The target, a histone-like protein, has the sequence: MARKLMQRNVTSTKVEFSEVIVQDGAPTIVPCEPVVLTGKLSEEKALSAIKRKNPDKNVVVTNVSHETALYTMPVDKFIELADKSTQA

The starting binder, a nanobody (VHH), has the sequence: EVQLVESGGGVVQPGGSLRLSCAASGFSIIVYLMSWVRQAPGKGPEWVSSIIAADGITYYADSVKGRFTISRDNSKNTLYLQMNSLRPEDTALYYCAREPTPDPPGRDKSSQGTLVTVSS

The predicted pose of the binder on its target:
């Protein structure tokens, strides 16, 4: 009997963001290294996460994108991954 | 899809006032740096004003300080520019923009523009 397979959409959120600094009274955007966050986050939740990681900077989002990849994997692999996530 | 739609341009005499609006859809202005930019006939783009919508922090070009006020209504997802004490040199196409990634060529997310003419 063939192994049972299941399909899952896995979504991540890529946040491109920048520090706003002032040069001669004008704002200048200095790019920060983009972060990839687990799940499909709203722009507001993405901003909250970025601000939490950068408490000493004035940060703004410059782009938010989502990538959803369809994975096909054995059902027992999903159970294994789910068990590990609940240990945190 | 991301859209910015501006309104409020027109013809006004020196010393007059106009209020520009810029309605955003497809994204939340609250998380971005939002700007007004103008382009006078025969000239390149000139930055006018910016706001960090989440924090309410504003920035102004020296040429407009004290005369122009940038603001937003986060619940309406709309950016505003109140222009007072208008001068002939303020004549330009005004557009709003969401500030993009740091690599030029600049604003992938901007409005089409509204013409402001200050003339006696």
């Amino acid at each position: 009997m063939a192994r049972k397979l299941m399909q899952r959409n896995v979504t991540s959120t890529k946040v491109e963001f920048s520090e706003v600094i002032v040069q001669d009274g004008a704002p200048t955007i200095v790019p920060c290294e983009p972060v990839v966050l687990t799940g499909k986050l709203s722009e507001e939740k993405a901003l909250s996460a970025i601000k939490r990681k950068n408490p000493d900077k004035n940060v703004v989002v410059t782009n938010v994108s989502h990538e959803t990849a369809l994975y096909t994997m054995p059902v027992d692999k999903f159970i294994e991954l789910a068990d590990k996530s609940t240990q945190a | 899809e991301v859209q910015l739609v501006e309104s409020g341009g027109g013809v006004v005499q020196p010393g007059g006032s106009l209020r520009l609006s810029c309605a955003a859809s497809g994204f939340s202005i609250i998380v971005y740096l939002m700007s007004w930019v103008r382009q006078a006939p025969g000239k390149g783009p000139e930055w006018v004003s910016s706001i960090i919508a989440a924090d309410g922090i504003t920035y102004y070009a020296d040429s407009v300080k004290g005369r122009f006020t940038i603001s937003r209504d986060n619940s309406k997802n709309t950016l505003y520019l109140q222009m007072n004490s208008l001068r002939p040199e303020d004549t330009a196409l005004y557009y709003c923009a969401r500030e993009p990634t740091p690599d030029p060529p600049g604003r992938d997310k901007s409005s089409q523009g509204t013409l402001v003419t200050v003339s006696s």

The site lies mainly on target strands bearing Val20, Val22, Pro27, Ile29, Val60 and Val61, beside a helical stretch that presents Glu43, Glu44, Leu47 and Lys51. In the starting complex, binder Val31 forms a backbone-to-backbone hydrogen bond with target Val61, binder Tyr32 hydrogen-bonds to Glu43, and binder Asp55 forms a salt bridge with Lys51. The binder's Leu33, Trp47, Ile52 and Tyr59 cover the nonpolar strand surface.

Residues are numbered sequentially along each chain, not by an antibody scheme. All structures and changes in binding are computed predictions rather than measurements. Each variant mutates the binder and is compared with the baseline, the best design up to that point.

With p.Ile30Tyr, p.Val31Leu and p.Ile52Val together, the modelled interface deteriorates. Tyr30 shifts from target Glu44 to Leu47, and Leu31 keeps the backbone bond but also leaves Glu44. The shorter Val52 no longer reaches target Val20, and binder Tyr32 loses its hydrogen bond. These losses seem to outweigh gains elsewhere, though no single mutation can be blamed.

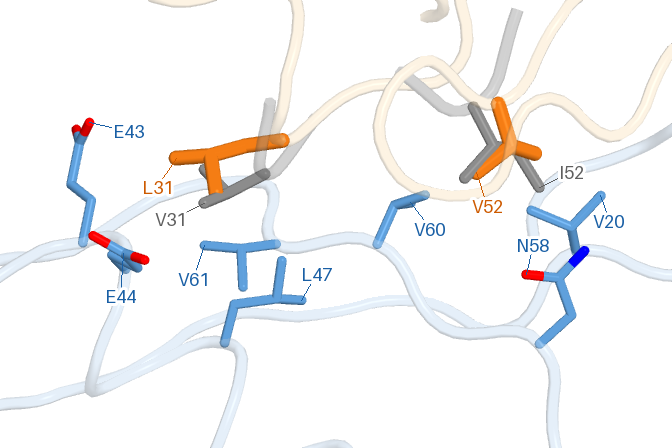
Mutations p.Val31Leu and p.Ile52Val, with old side chains in gray, new ones in orange, and target residues including Val20, Glu44 and Val61 in blue. Only one of the repeated predictions is pictured each time, with dashes for its possible hydrogen bonds; the description keeps to bonds found in a majority of the models.

Combining p.Ser28Phe, p.Arg98Tyr and p.Pro100Asp makes the modelled interface deteriorate sharply. The original residues have little contact with the target, yet the variant cannot be placed reliably. Removing a positive charge and adding a negative one may be unfavorable at a site containing two glutamates.

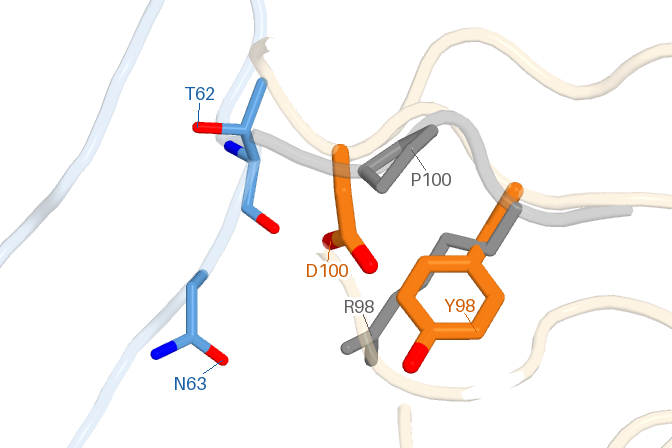
Mutations p.Pro100Asp and p.Arg98Tyr, overlaid on the baseline pose near target Thr62 and Asn63.

On its own, p.Tyr59Arg leaves the modelled interface essentially unchanged. The tyrosine ring rests on target Val20, Val22 and Pro27, whereas arginine keeps only Val22 and hydrogen-bonds to the Gln23 backbone. That bond, with new packing by other binder residues, may offset the missing ring. The mutation is not retained.

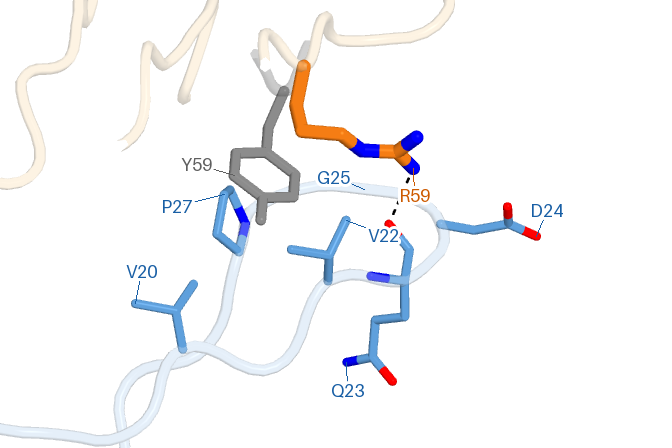
Mutation p.Tyr59Arg beside target Val20, Val22, Gln23 and Pro27.

When p.Tyr59Val accompanies p.Pro100Asn and p.Pro102Val, the modelled interface deteriorates. No dependable pose emerges. The prolines only graze target Thr62 and Pro31, so their replacement may act through loop shape, alongside the loss of the ring at position 59.

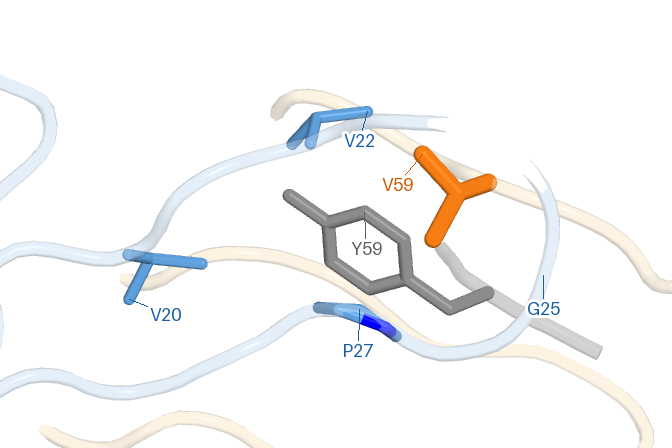
Mutation p.Tyr59Val with target Val20, Val22 and Pro27.

The single mutation p.Tyr59Glu causes a large deterioration of the modelled interface. The binder has no clear placement, plausibly because a carboxylate is costly to bury against the target's valines and proline. Arginine is also charged, but its longer chain can pack while its tip reaches a backbone partner.

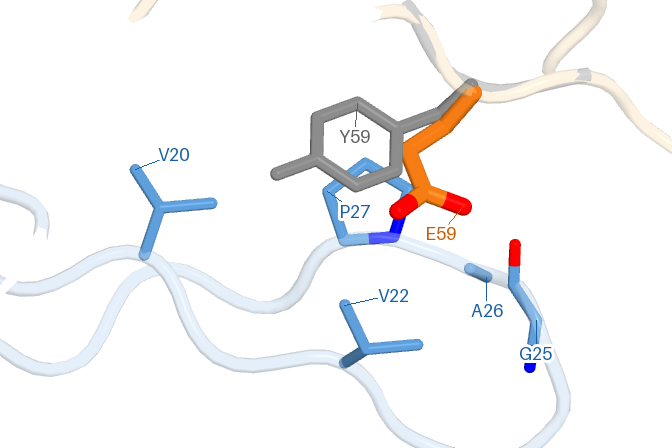
Mutation p.Tyr59Glu, overlaid on the baseline pose beside target Val20, Val22 and Pro27.

With p.Tyr59Val alone, the modelled interface deteriorates. Valine still meets target Val22 and Pro27 but falls short of Val20, and it offers no compensating hydrogen bond. Reach therefore appears to matter here as well as nonpolar character.

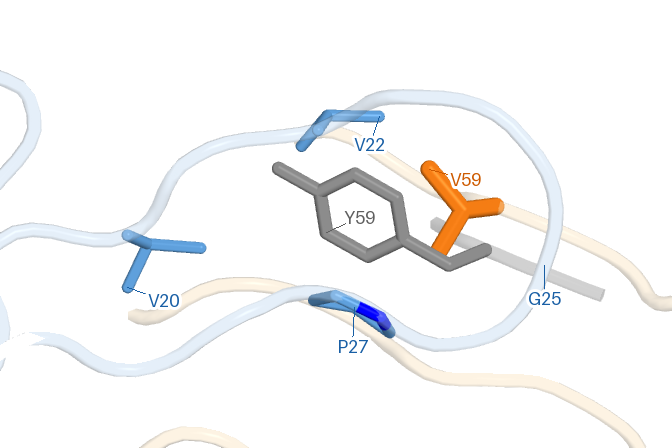
Mutation p.Tyr59Val near target Val20, Val22, Gly25 and Pro27.

Introducing p.Ile52Tyr makes the modelled interface deteriorate severely. Isoleucine fits against target Val20 and Val60, while the tyrosine variant yields no trustworthy pose. A long, rigid ring with a polar tip is probably too large for that space.

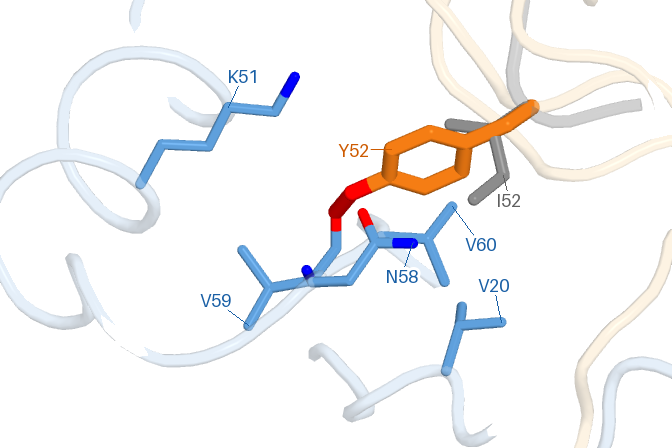
Mutation p.Ile52Tyr among target Val20, Lys51, Asn58 and Val60.

For the variant carrying p.Val31Phe, p.Tyr59Ile and p.Pro100His, the modelled interface deteriorates greatly. Its contacts are too uncertain to interpret. Binder Val31 is surrounded by target Glu43, Glu44, Leu47 and Val61, so a phenyl ring could crowd the backbone pairing, although the other mutations may contribute.

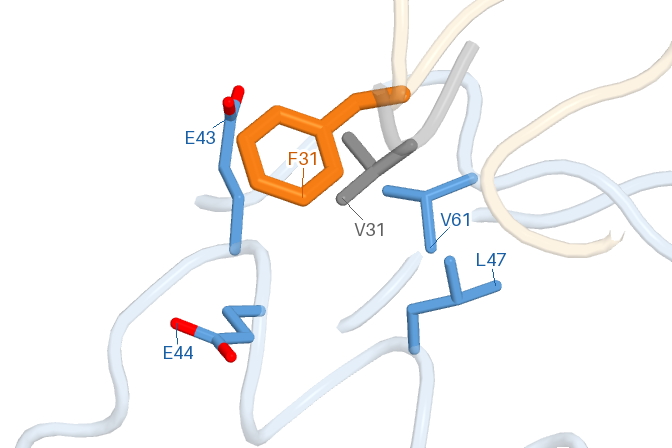
Mutation p.Val31Phe with target Glu43, Glu44, Leu47 and Val61.

Together, p.Leu33Met, p.Tyr59Arg and p.Pro102Trp bring a steep deterioration in the modelled interface, leaving the pose unresolved. Since Arg59 is tolerated alone, suspicion falls on replacing Leu33, which lies against target Ile29, on the bulky Trp102, or on the combination.

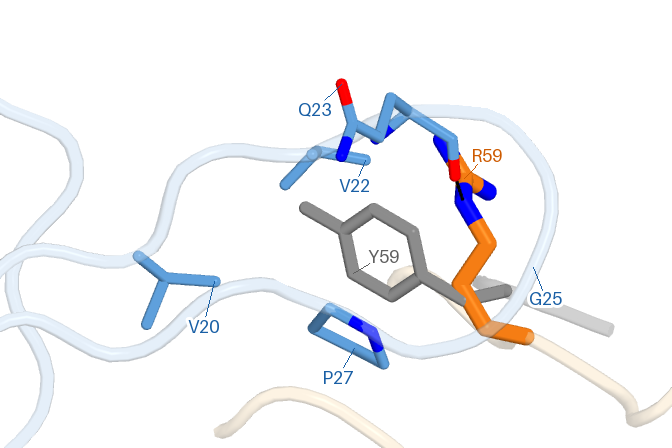
Mutation p.Tyr59Arg near target Val22, Gln23 and Pro27.

With p.Tyr32Asn, p.Ser50Ile and p.Pro100Asn, the modelled interface again deteriorates markedly. The variant removes a ring that contacts target Glu43, Val61 and Thr62, and enlarges a serine at the edge of target Pro27. Without a reliable pose, the cause remains open.

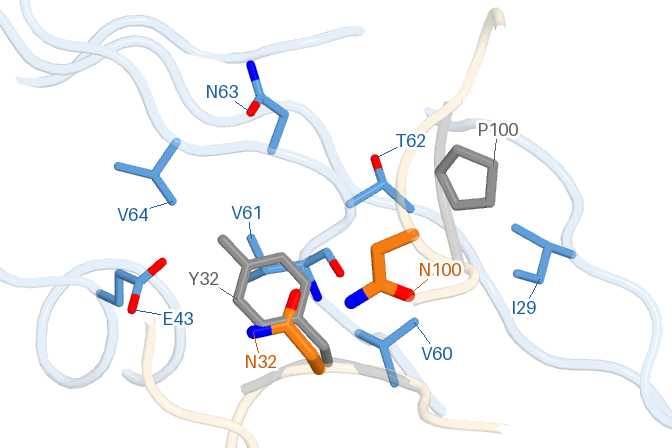
Mutations p.Tyr32Asn and p.Pro100Asn, overlaid on the baseline pose near target Ile29, Glu43 and Thr62.

After p.Tyr32Phe, the modelled interface holds roughly steady. Removing the hydroxyl ends the hydrogen bond to target Glu43, and the ring now only brushes Val60 and Val61, which suggests that the bond is dispensable in this setting. The starting design remains the baseline.

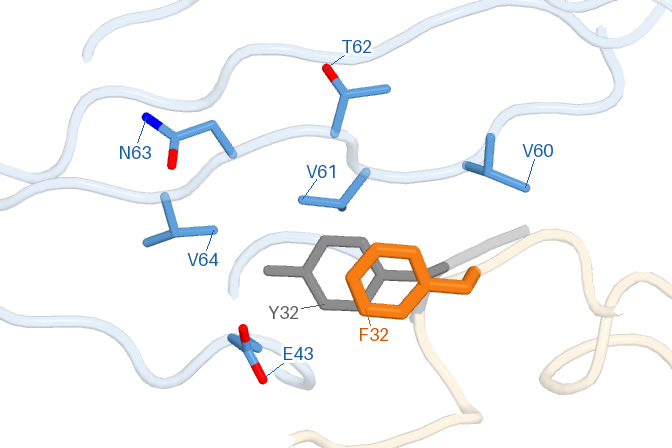
Mutation p.Tyr32Phe beside target Glu43, Val60 and Val61.

With p.Tyr32Met, the modelled interface improves, and this variant becomes the baseline. Like phenylalanine, methionine gives up the bond to target Glu43 and makes only slight contact with Val60 and Val61. The contacts do not explain the gain.

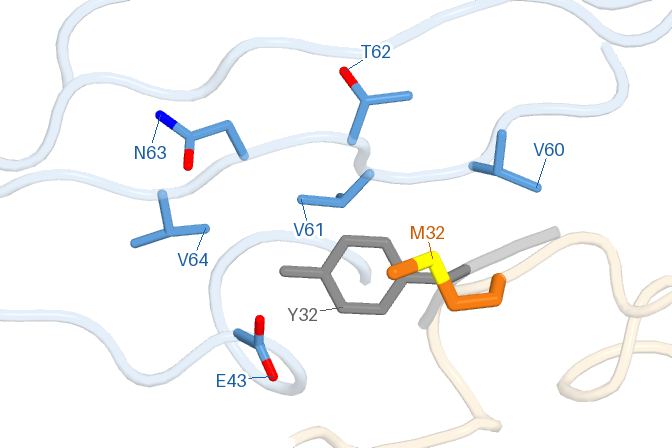
Mutation p.Tyr32Met beside target Glu43, Val60 and Val61.

Adding p.Pro100Thr improves the modelled interface further, and the mutation is carried forward. In the Met32 baseline, the proline lies against target Pro27, whereas threonine only skims Ile29 and Thr62. Elsewhere, binder Ser28 gains a backbone hydrogen bond to target Glu43, and binder Pro102 settles on target Pro31. Removing the proline's constraint may let the loops seat differently.

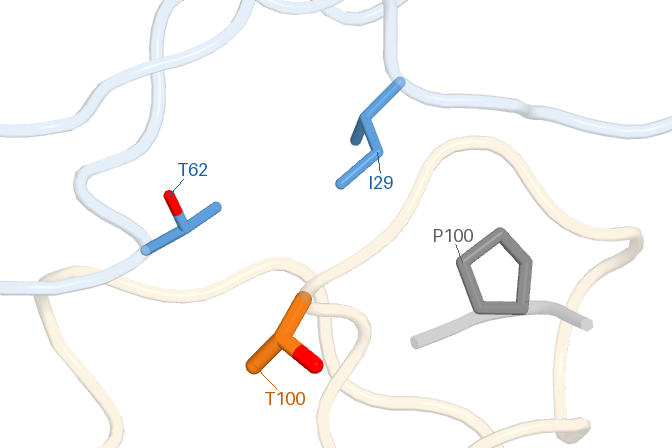
Mutation p.Pro100Thr near target Ile29 and Thr62, with the earlier binder overlaid on the new pose.

Under p.Ile52Asp, p.Tyr59Arg and p.Thr101Val, the modelled interface deteriorates drastically. The complex has no well-defined arrangement. Baseline Ile52 contacts target Val20 and Asn58, so placing a carboxylate against that valine is a likely cost, though it is not tested alone.

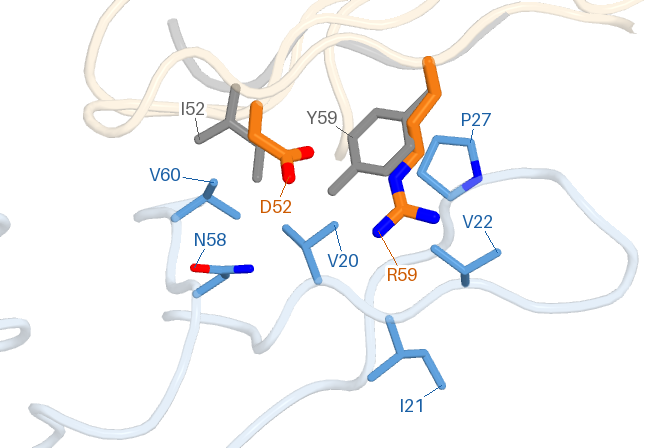
Mutations p.Tyr59Arg and p.Ile52Asp, overlaid on the baseline pose near target Val20, Val22 and Asn58.

The mutation p.Thr100Ala makes no appreciable difference to the modelled interface, and Thr100 stays. Alanine approaches target Ile29 and Thr62 just as lightly, although binder Ser28 loses its bond to Glu43. The earlier gain thus seems to owe more to removing proline than to threonine's hydroxyl.

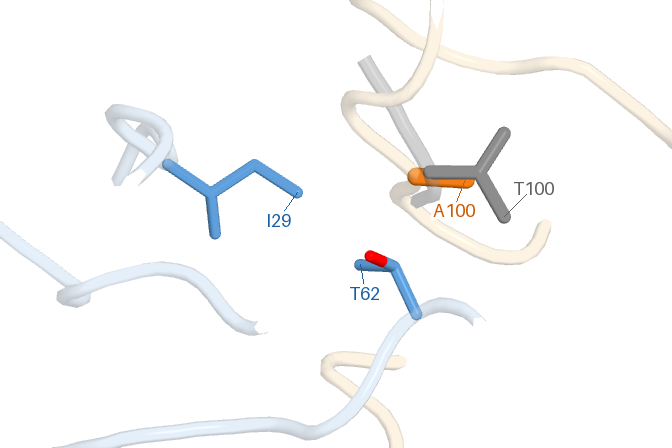
Mutation p.Thr100Ala with target Ile29 and Thr62.

When p.Phe27Asn, p.Val31Ala and p.Thr101Arg are combined, the modelled interface improves, and all three enter the baseline. Asn27 hydrogen-bonds to target Glu43, which phenylalanine hardly reached. Ala31 preserves valine's packing and backbone bond, while Arg101 remains peripheral to target Ile29. Binder Ser28 loses its hydrogen bond, but binder Arg98 gains a salt bridge with Glu43 and a bond to the Val61 backbone, and binder Leu33 reaches Val60. The smaller residue at 31 may permit this rearrangement, but the credit cannot be divided.

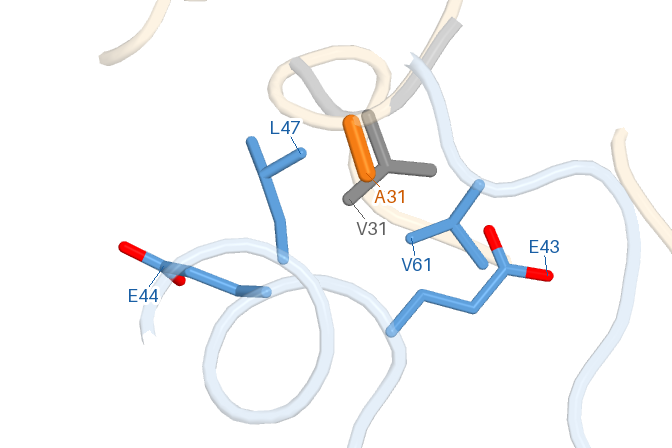
Mutation p.Val31Ala among target Glu43, Glu44, Leu47 and Val61.

Joining the reversions p.Asn27Phe and p.Met32Tyr with p.Tyr59Phe improves the modelled interface, and all three are kept. Position 27 surrenders its bond to target Glu43, while Tyr32 recovers its own, along with packing against Val61 and Thr62. The backbone bond between binder Ser28 and Glu43 returns, although the Arg98 salt bridge and some packing by binder Ala31 and Ile52 disappear. Phe59 covers target Val20, Val22 and Pro27 as tyrosine did, suggesting that the hydroxyl is unnecessary. Which mutation drives the gain is unresolved.

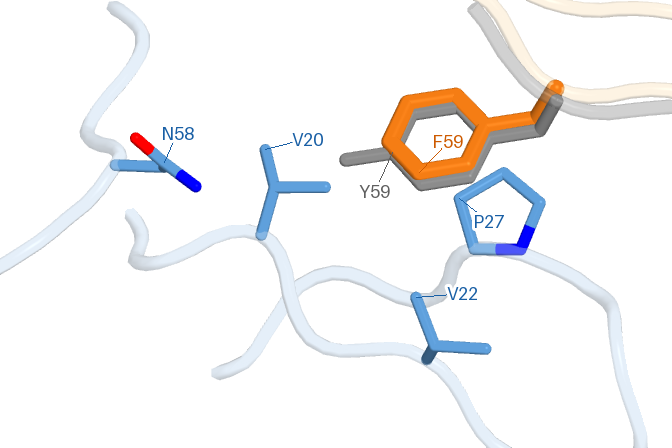
Mutation p.Tyr59Phe beside target Val20, Val22, Pro27 and Asn58.

This variant is the best overall, with a confidently predicted interface that is greatly improved over the start. It carries p.Val31Ala, p.Tyr59Phe, p.Pro100Thr and p.Thr101Arg, and its sequence is: EVQLVESGGGVVQPGGSLRLSCAASGFSIIAYLMSWVRQAPGKGPEWVSSIIAADGITFYADSVKGRFTISRDNSKNTLYLQMNSLRPEDTALYYCARETRPDPPGRDKSSQGTLVTVSS

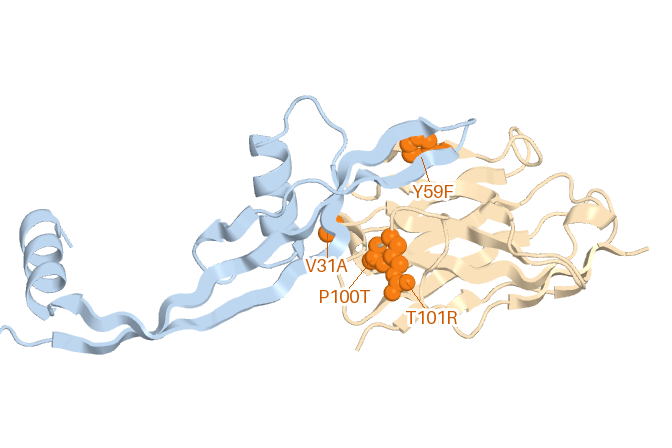
The whole final complex, with the target in pale blue, the binder in pale orange, and side chains that differ from the start as orange spheres.

The predictions favor a binder that covers this target's strands with nonpolar side chains of fitting size. An aromatic ring at binder position 59 spans target Val20, Val22 and Pro27, with the medium-sized Ile52 and Leu33 also meeting Val20. Binder Trp47 lies on target Ala26 and Pro27, and binder Pro102 on Ile29 and Pro31. A small residue at position 31 maintains the backbone pairing with target Val61, and threonine or alanine is preferred to proline at position 100.

Along the helix, the favored designs pair binder Asp55 with target Lys51 and generally offer Glu43 a polar partner. Binder Tyr32 and Ser28 serve that role in the final design, although position 32 also accepts phenylalanine or methionine. The predictions argue against glutamate or a short valine at 59 and against tyrosine at 52. Less certainly, because the evidence comes from combined mutations, they also discourage a bulky residue at 31 and aspartate at 52 or 100.